The target was acylphosphatase from Desulfurispirillum indicum.

Target sequence: MQTLCYIVRGKVQGVGFRYFVHGVAQAMGIAGTVENLPDGSVRIYACLDEADQATFKARVAAGPPLSRVDEIEERKVQAHAFEGFRIVG

Starting nanobody, numbered sequentially along the chain: QVQLQESGGGLVQAGGSLRLSCAASGSISSFDIMGWYRQAPGKQRELVAHSILGDYTNYADSVKGRFTISRDNAKNTVYLQMNSLKPEDTAVYYCNARKVGTNTRNINYWGQGTQVTVSS

In silico complex, binder last:
Amino acid sequence: MQTLCYIVRGKVQGVGFRYFVHGVAQAMGIAGTVENLPDGSVRIYACLDEADQATFKARVAAGPPLSRVDEIEERKVQAHAFEGFRIVG
Amino acid sequence: QVQLQESGGGLVQAGGSLRLSCAASGSISSFDIMGWYRQAPGKQRELVAHSILGDYTNYADSVKGRFTISRDNAKNTVYLQMNSLKPEDTAVYYCNARKVGTNTRNINYWGQGTQVTVSS
């Protein structure tokens, strides 16, 4: 179990993206957060087993119908315990 | 460097069936996401279905129960079986293939489209 930080860039705000990510996380049983950033990107913190990382990233990259995901920046961060998966801004 | 070749479009009566195929060729041997979008005249391009890593599928609500996406990873090919076709399914259908990057831009290719026309 690792904590990852994703920065998702593209047409990802105002298109239902955070709600979409929340649904993906719920379906996979993943704890973390999702948040719009002022620069137009979306930040995701996710607690993932290594086996789930590729699946989660691919599902996020698919995005809701009106989105366009151009890039996902990914880095491992200090482990953190989250209560469920929450939209925090 | 990648070509998406669609086939299987055409004219069909309402209630009929078609099967679309899309084969990817070129320098990329695998894609994370393969799927189908459609665009009717005067409308925005909309998702029909995608297959994610071969394990997970999403469908537009308007096609659930009638359309089935499937994927043959060995052939780098995605299929769309379209049953119980309706005139409102008339559109140009586009194949889409994506490879998700790590700290780089995603790779995203589109086919040229194949016309599906459903007559009443």

All structures and binding changes described here were predicted by computer, not measured.

In the first round, R105→Y in the nanobody's CDR3 weakened the modelled interaction. The arginine had lain against target D70 and formed a salt bridge with it, which a neutral tyrosine could not do. The variant had no reliable pose, so this explanation remained tentative, and the starting sequence stayed as the working design.

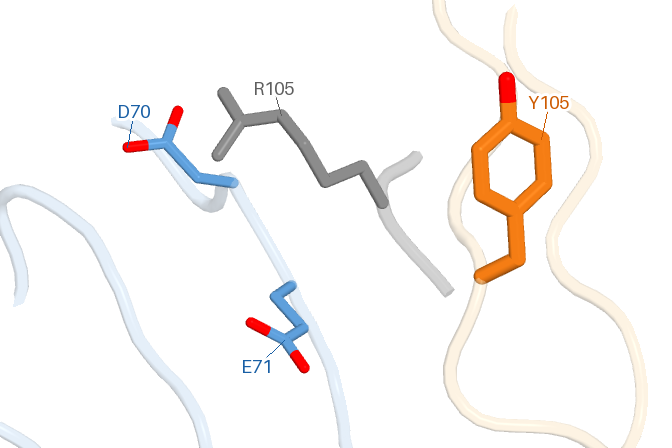
R105→Y near target D70 and E71, with the old side chain gray, the new one orange and target residues blue. Each close-up shows one of several predicted models, with close polar atoms joined by dashes; the text counts only contacts that most of the models share.

R98→T + T102→V, both in CDR3, was expected to reduce affinity and was discarded. R98 had hydrogen-bonded to the backbone of target A61, and T102 to target K57. Threonine has far less reach than arginine and valine lacks a hydroxyl, so either bond may have been lost, although the model could not place the variant with confidence.

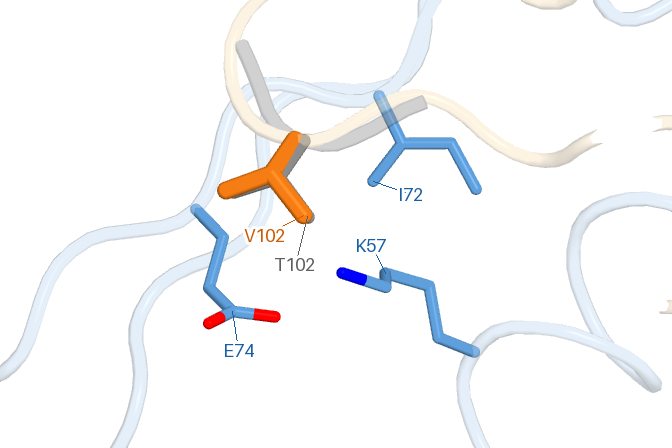
T102→V with target K57, I72 and E74.

With D32→N in CDR1 + N106→I in CDR3, the modelled interaction grew stronger, and the pair entered the working design. Position 32 only grazed target A58, before and after. I106 gave up the asparagine's hydrogen bond to the backbone of target V69 but kept the main-chain bond to D70, and packed against V69, D70 and I72. The loop's other contacts shifted: binder T102 and N103 lost their hydrogen bonds, while T104 settled against target E71 and I72, bonding to the latter's backbone. Nonpolar packing along this strand was a plausible benefit, though neither substitution was tested alone.

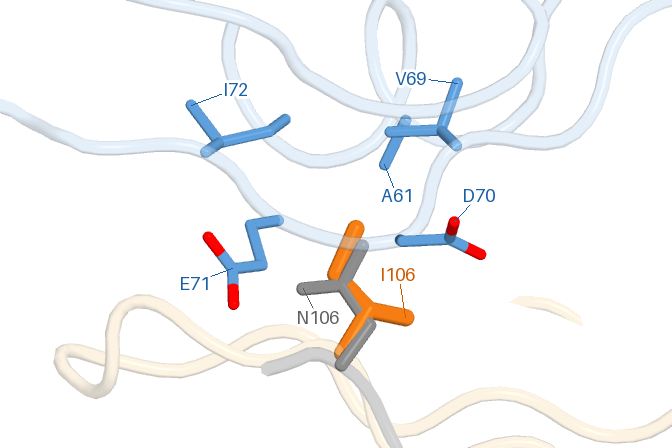
N106→I with target A61 and V69 to I72.

The next round, I107→E in CDR3, was expected to enhance affinity greatly and was carried forward. Neither side chain made steady contact with the target, and the only change was that binder T104 stopped packing on target I72. The contacts therefore did not explain the result.

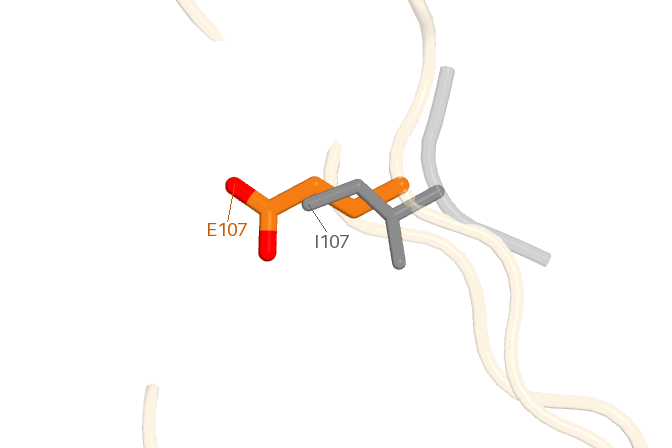
I107→E, with no target residue close enough to be drawn.

L53→I + D55→G + N58→D in CDR2, together with R105→P in CDR3, strengthened the modelled interaction, and all four were retained. I53 added target A54 to the leucine's contacts with T55 and A58, its branched side chain apparently suiting these small helix residues. Binder positions 55 and 58 had no steady contacts in either form. P105 merely brushed the target, giving up a salt bridge that the arginine had by then formed with E71. Binder T104 lost its hold on the strand, but T102 regained its bond to target K57 and packed on E74, while N103 again bonded to the E74 backbone. No single substitution could be credited, but a salt bridge at position 105 was evidently dispensable in this combination.

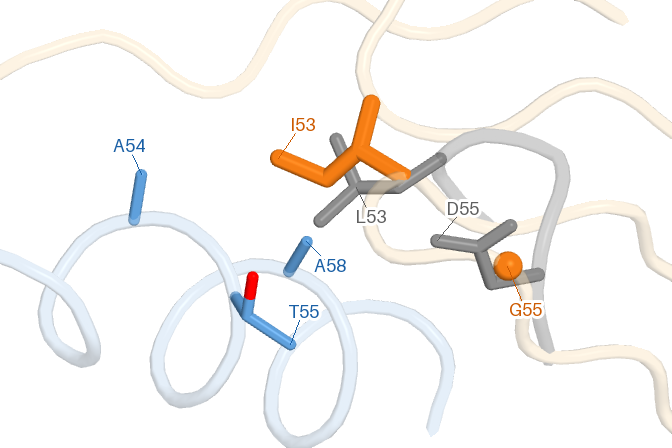
L53→I and D55→G with target A54, T55 and A58.

The modelled interaction became much weaker with I53→Y + N103→T, and the pair was rejected. The tyrosine packed on target A54 and T55 but not A58, while T103 lost the asparagine's bond to the E74 backbone. Binder T102 also let go of target K57 and E74, although T104 gained packing on E71. Both loops had lost contacts, so either substitution could have been responsible.

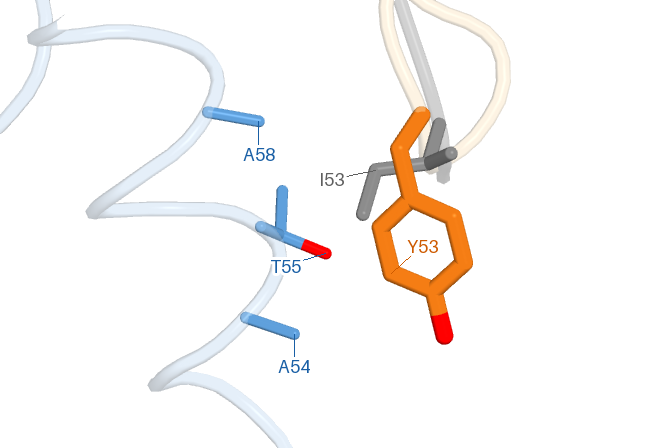
I53→Y with target A54, T55 and A58.

On its own, R98→L was expected to reduce affinity sharply, so the arginine stayed. Its hydrogen bond to the backbone of target A61 gave way to a glancing touch. A leucine side chain cannot donate a hydrogen bond, which suggested that this polar link mattered, in agreement with the earlier variant containing T98.

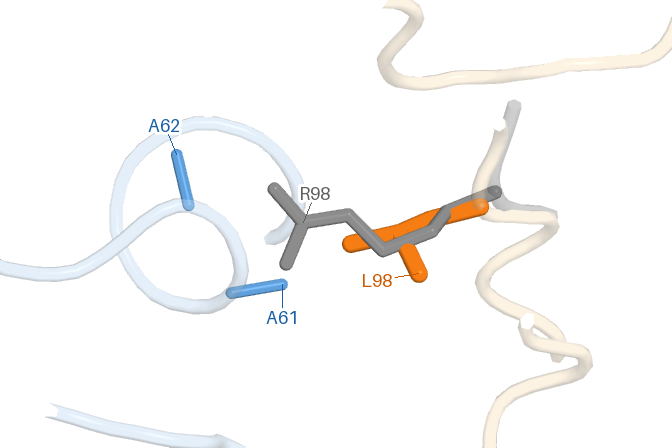
R98→L with target A61 and A62.

G54→S + T102→I + N103→D + I106→M weakened the modelled interaction greatly and was set aside. In the working design, G54 of CDR2 lay just within reach of target T55, T102 and N103 hydrogen-bonded to target K57 and E74, and I106 packed on V69 and D70. Isoleucine removed a hydroxyl, and aspartate replaced a hydrogen-bond donor with a negative charge near an acidic strand. These were plausible liabilities, but no dependable pose emerged to test them.

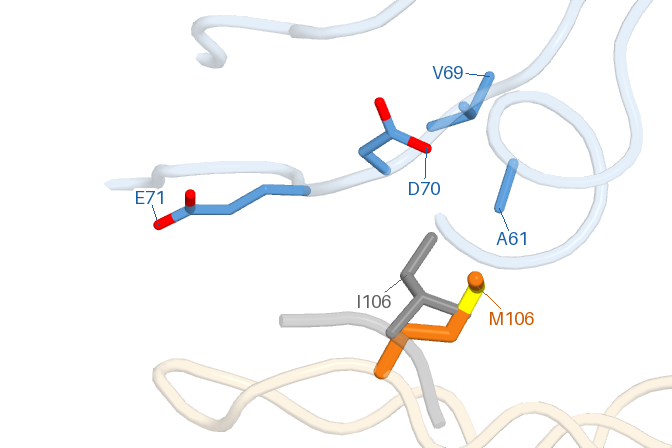
I106→M, laid onto the earlier design's pose, with target A61, V69, D70 and E71.

A reduction in affinity was expected from I53→V + G101→A, which was not kept. Valine, one carbon smaller, only skimmed target A54, T55 and A58. In CDR3, the glycine's backbone bond to target K57 disappeared, and the alanine made only slight contact with I72. Binder N103 gained a main-chain bond to target I72, and I106 gained packing on E71, but these apparently did not make up for the losses.

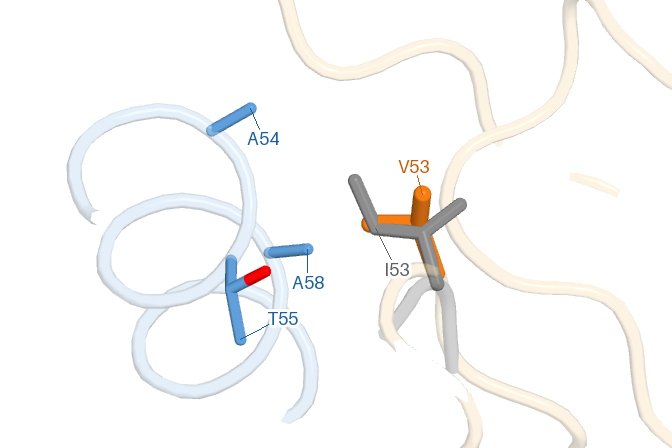
I53→V with target A54, T55 and A58.

P105→M made the modelled interaction weaker, and proline was retained. Methionine packed on target E71, which proline had scarcely reached, and binder T104 returned to the strand at E71, I72 and E73. In exchange, binder T102 and N103 lost their contacts with target K57 and E74. Proline restricts backbone motion and may have held the loop in the more favorable arrangement.

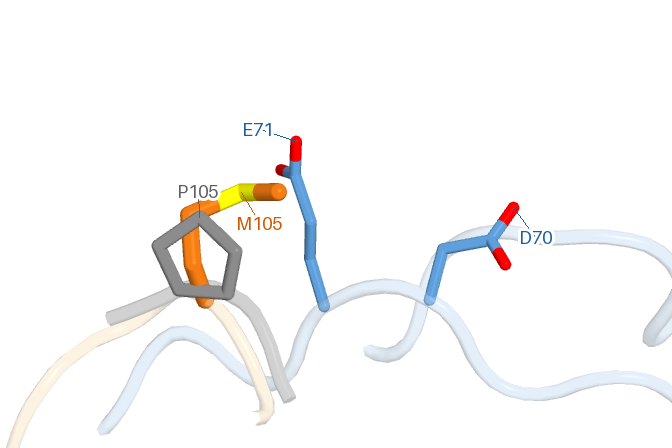
P105→M with target D70 and E71.

Y56→E in CDR2 was expected to reduce affinity substantially and was dropped. The tyrosine had packed on target T55 and R59. Glutamate still lay against R59 and formed a salt bridge with it, but lost T55, while binder I53 came away from target T55 and A58. An exposed charge pair seemed a poor exchange for a broad ring that also supported neighboring contacts.

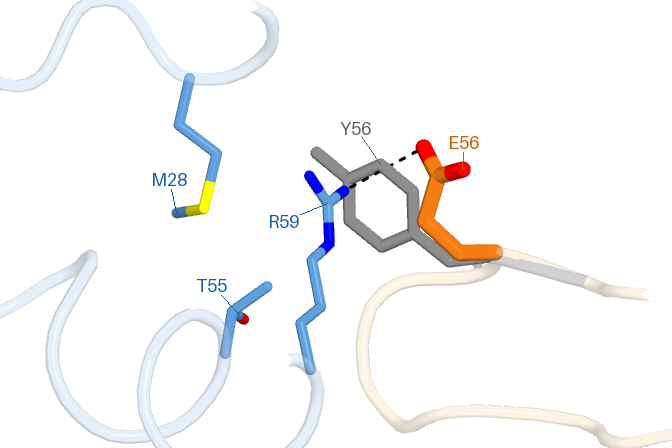
Y56→E with target M28, T55 and R59.

The modelled interaction also weakened with I33→L in CDR1, leaving the working design unchanged. Isoleucine had covered target A61 and A62, whereas leucine packed only on A62, although binder I106 picked up target E71. Since the two side chains are isomers, the position of the branch probably mattered for the fit.

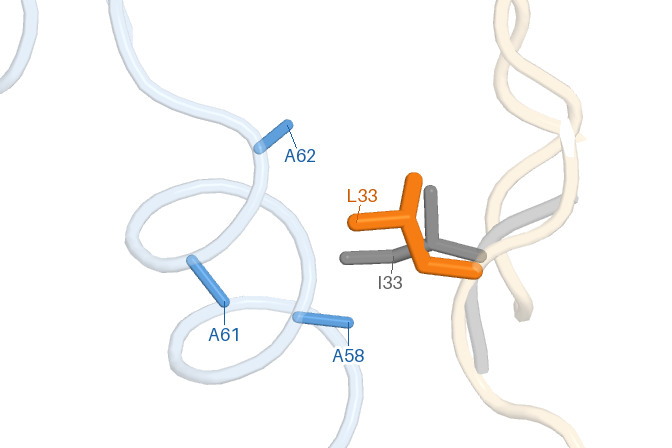
I33→L with target A58, A61 and A62.

Y56→F + T102→K + T104→R + P105→Y was expected to reduce affinity and was not adopted. F56 preserved the ring's packing on target T55 and R59. K102 lost the threonine's bond to target K57 and its packing on E74, and binder N103 lost its bond to E74. R104, unlike the lightly touching threonine, formed a salt bridge with target E71 and a main-chain bond with I72, while Y105 packed on E71. However, R104 approached target R9 and K102 lay beside target K57, so repulsion between like charges may have added to the cost of the lost bonds.

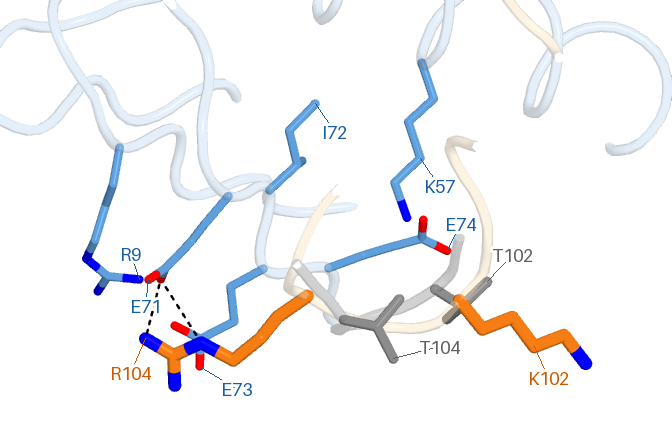
T104→R and T102→K with target R9, K57 and E71 to E74.

With I33→T, the modelled interaction became far weaker, and isoleucine was again kept. The smaller, polar threonine packed on neither target A61 nor A62 and only grazed A58. Together with the leucine result, this suggested that the position needed enough nonpolar bulk, suitably shaped, to cover both alanines.

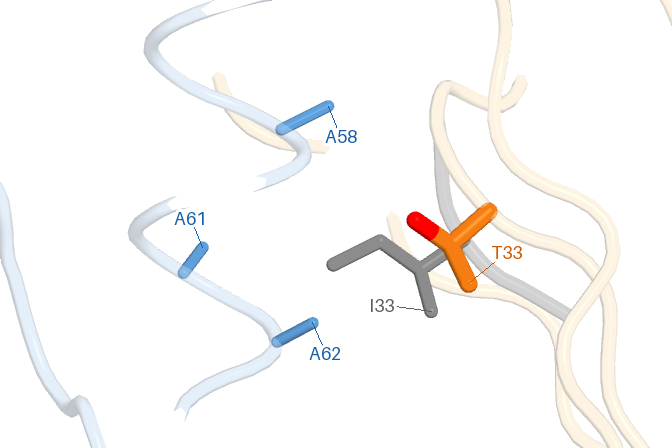
I33→T with target A58, A61 and A62.

Y56→D was expected to cause a large reduction in affinity and was rejected. Aspartate formed a salt bridge with target R59 but reproduced none of the ring's packing, and binder I53 lost its packing on target A54, T55 and A58. As with glutamate, charge complementarity appeared unable to replace close coverage of the helix.

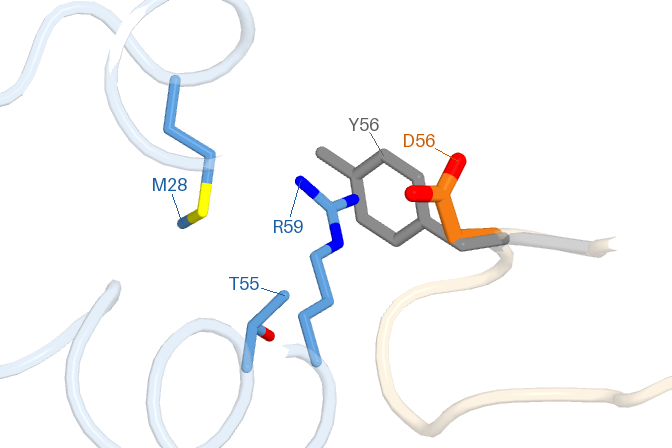
Y56→D with target M28, T55 and R59.

N32→Y in CDR1 weakened the modelled interaction markedly, so asparagine remained. The tyrosine packed on target A54 and A58, where asparagine had only brushed A58, and no contacts were lost elsewhere. The contacts offered no explanation, showing that extra packing did not guarantee a better prediction.

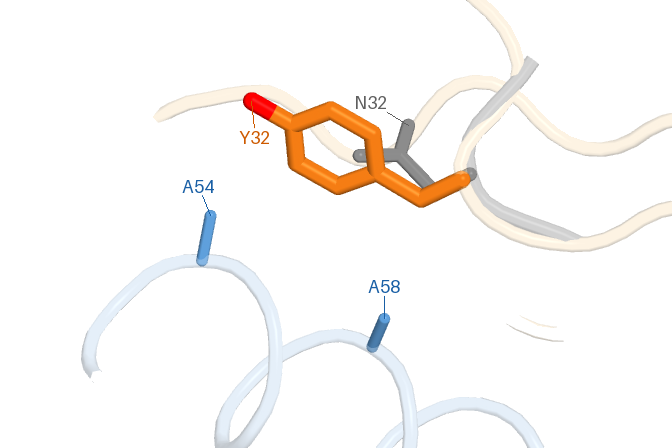
N32→Y with target A54 and A58.

I33→M + Y56→D + N103→M + I106→F, spanning all three CDRs, was expected to reduce affinity severely and was discarded. It replaced side chains that had packed on target A61 and A62, on T55 and R59, and on V69 and D70, as well as the asparagine bonded to E74. The variant's pose was too uncertain to interpret. Y56→D had already been strongly unfavorable alone, so little could be inferred about the other three.

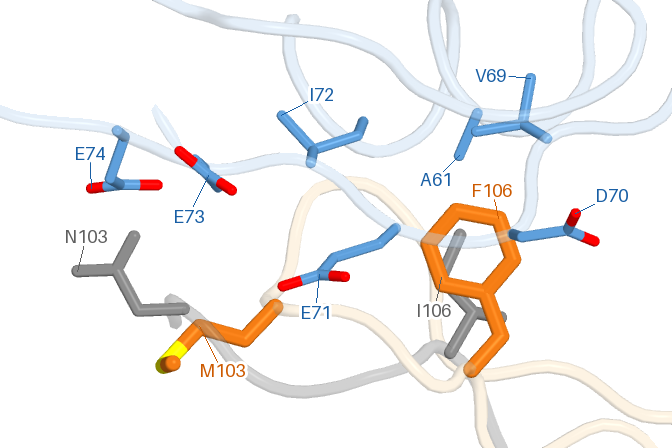
N103→M and I106→F, laid onto the earlier design's pose, with target A61 and V69 to E74.

V100→F in CDR3 gave a weaker modelled interaction and was not carried forward. Phenylalanine kept the valine's packing on target K57 and A61 and added A58, while binder I106 gained target E71. Binder T102, however, lost both its bond to target K57 and its packing on E74. The larger ring may have displaced this part of the loop.

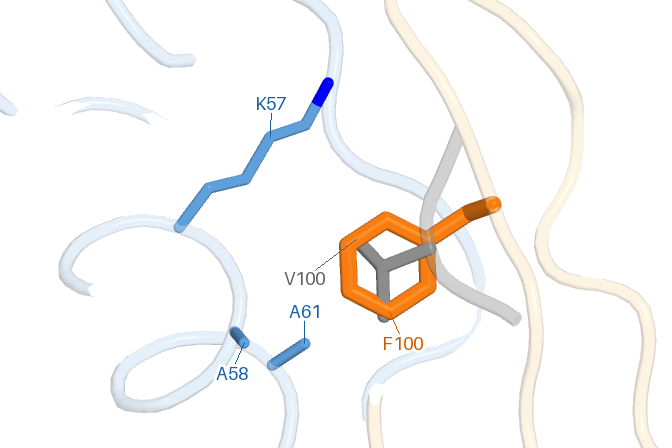
V100→F with target K57, A58 and A61.

For I106→S, affinity was expected to fall steeply, and isoleucine stayed. Serine kept the main-chain bond to target D70 but lost the packing on V69 and D70. Binder N103 gained a main-chain bond to target I72, yet I53 lost target T55, and both V100 and G101 lost K57. This single substitution suggested that the isoleucine side chain helped seat the loop in a way its backbone bond alone could not.

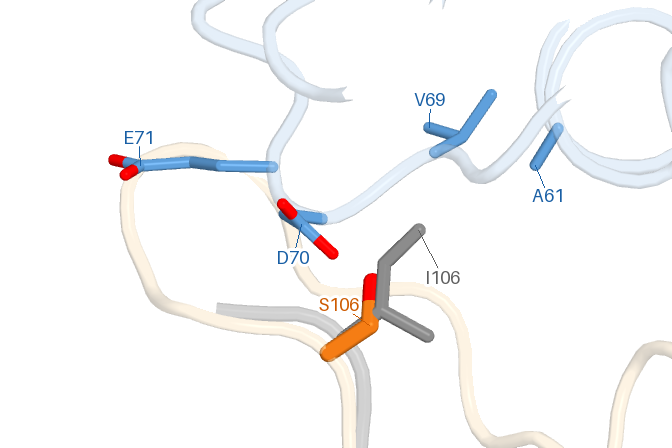
I106→S with target A61, V69, D70 and E71.

The best design overall carried D32→N + L53→I + D55→G + N58→D + R105→P + N106→I + I107→E. Its interface was confidently predicted, and its modelled interaction was much stronger than that of the starting nanobody.

Final sequence: QVQLQESGGGLVQAGGSLRLSCAASGSISSFNIMGWYRQAPGKQRELVAHSIIGGYTDYADSVKGRFTISRDNAKNTVYLQMNSLKPEDTAVYYCNARKVGTNTPIENYWGQGTQVTVSS

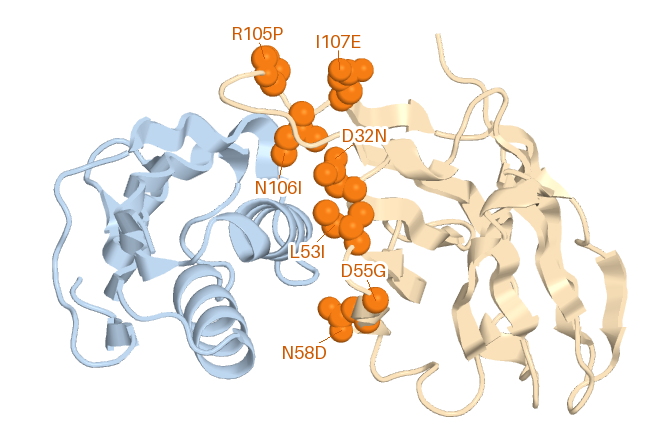
The whole final complex, with the target pale blue, the binder pale orange and side chains that differ from the start as orange spheres.

For this target, the predictions favored close nonpolar coverage of the helix from A54 to A62. On the binder, that meant isoleucine at 33 and 53, an aromatic ring at 56 and a compact valine at 100, alongside the untested H50 and I52. They also favored R98 bonding to the backbone of target A61, and a CDR3 in which G101, T102 and N103 hydrogen-bonded to target K57 and E74, with proline at 105 and I106 packed on target V69 and D70. Glutamate was strongly preferred to isoleucine at binder position 107, for reasons the contacts did not reveal. The changes to avoid were small polar residues at binder positions 33 and 106, acids at 56, leucine at 98, bulky rings at 32 and 100 and, less certainly, positive charges near target R9 and K57. New salt bridges or extra packing were not favored when they came at the cost of these established contacts.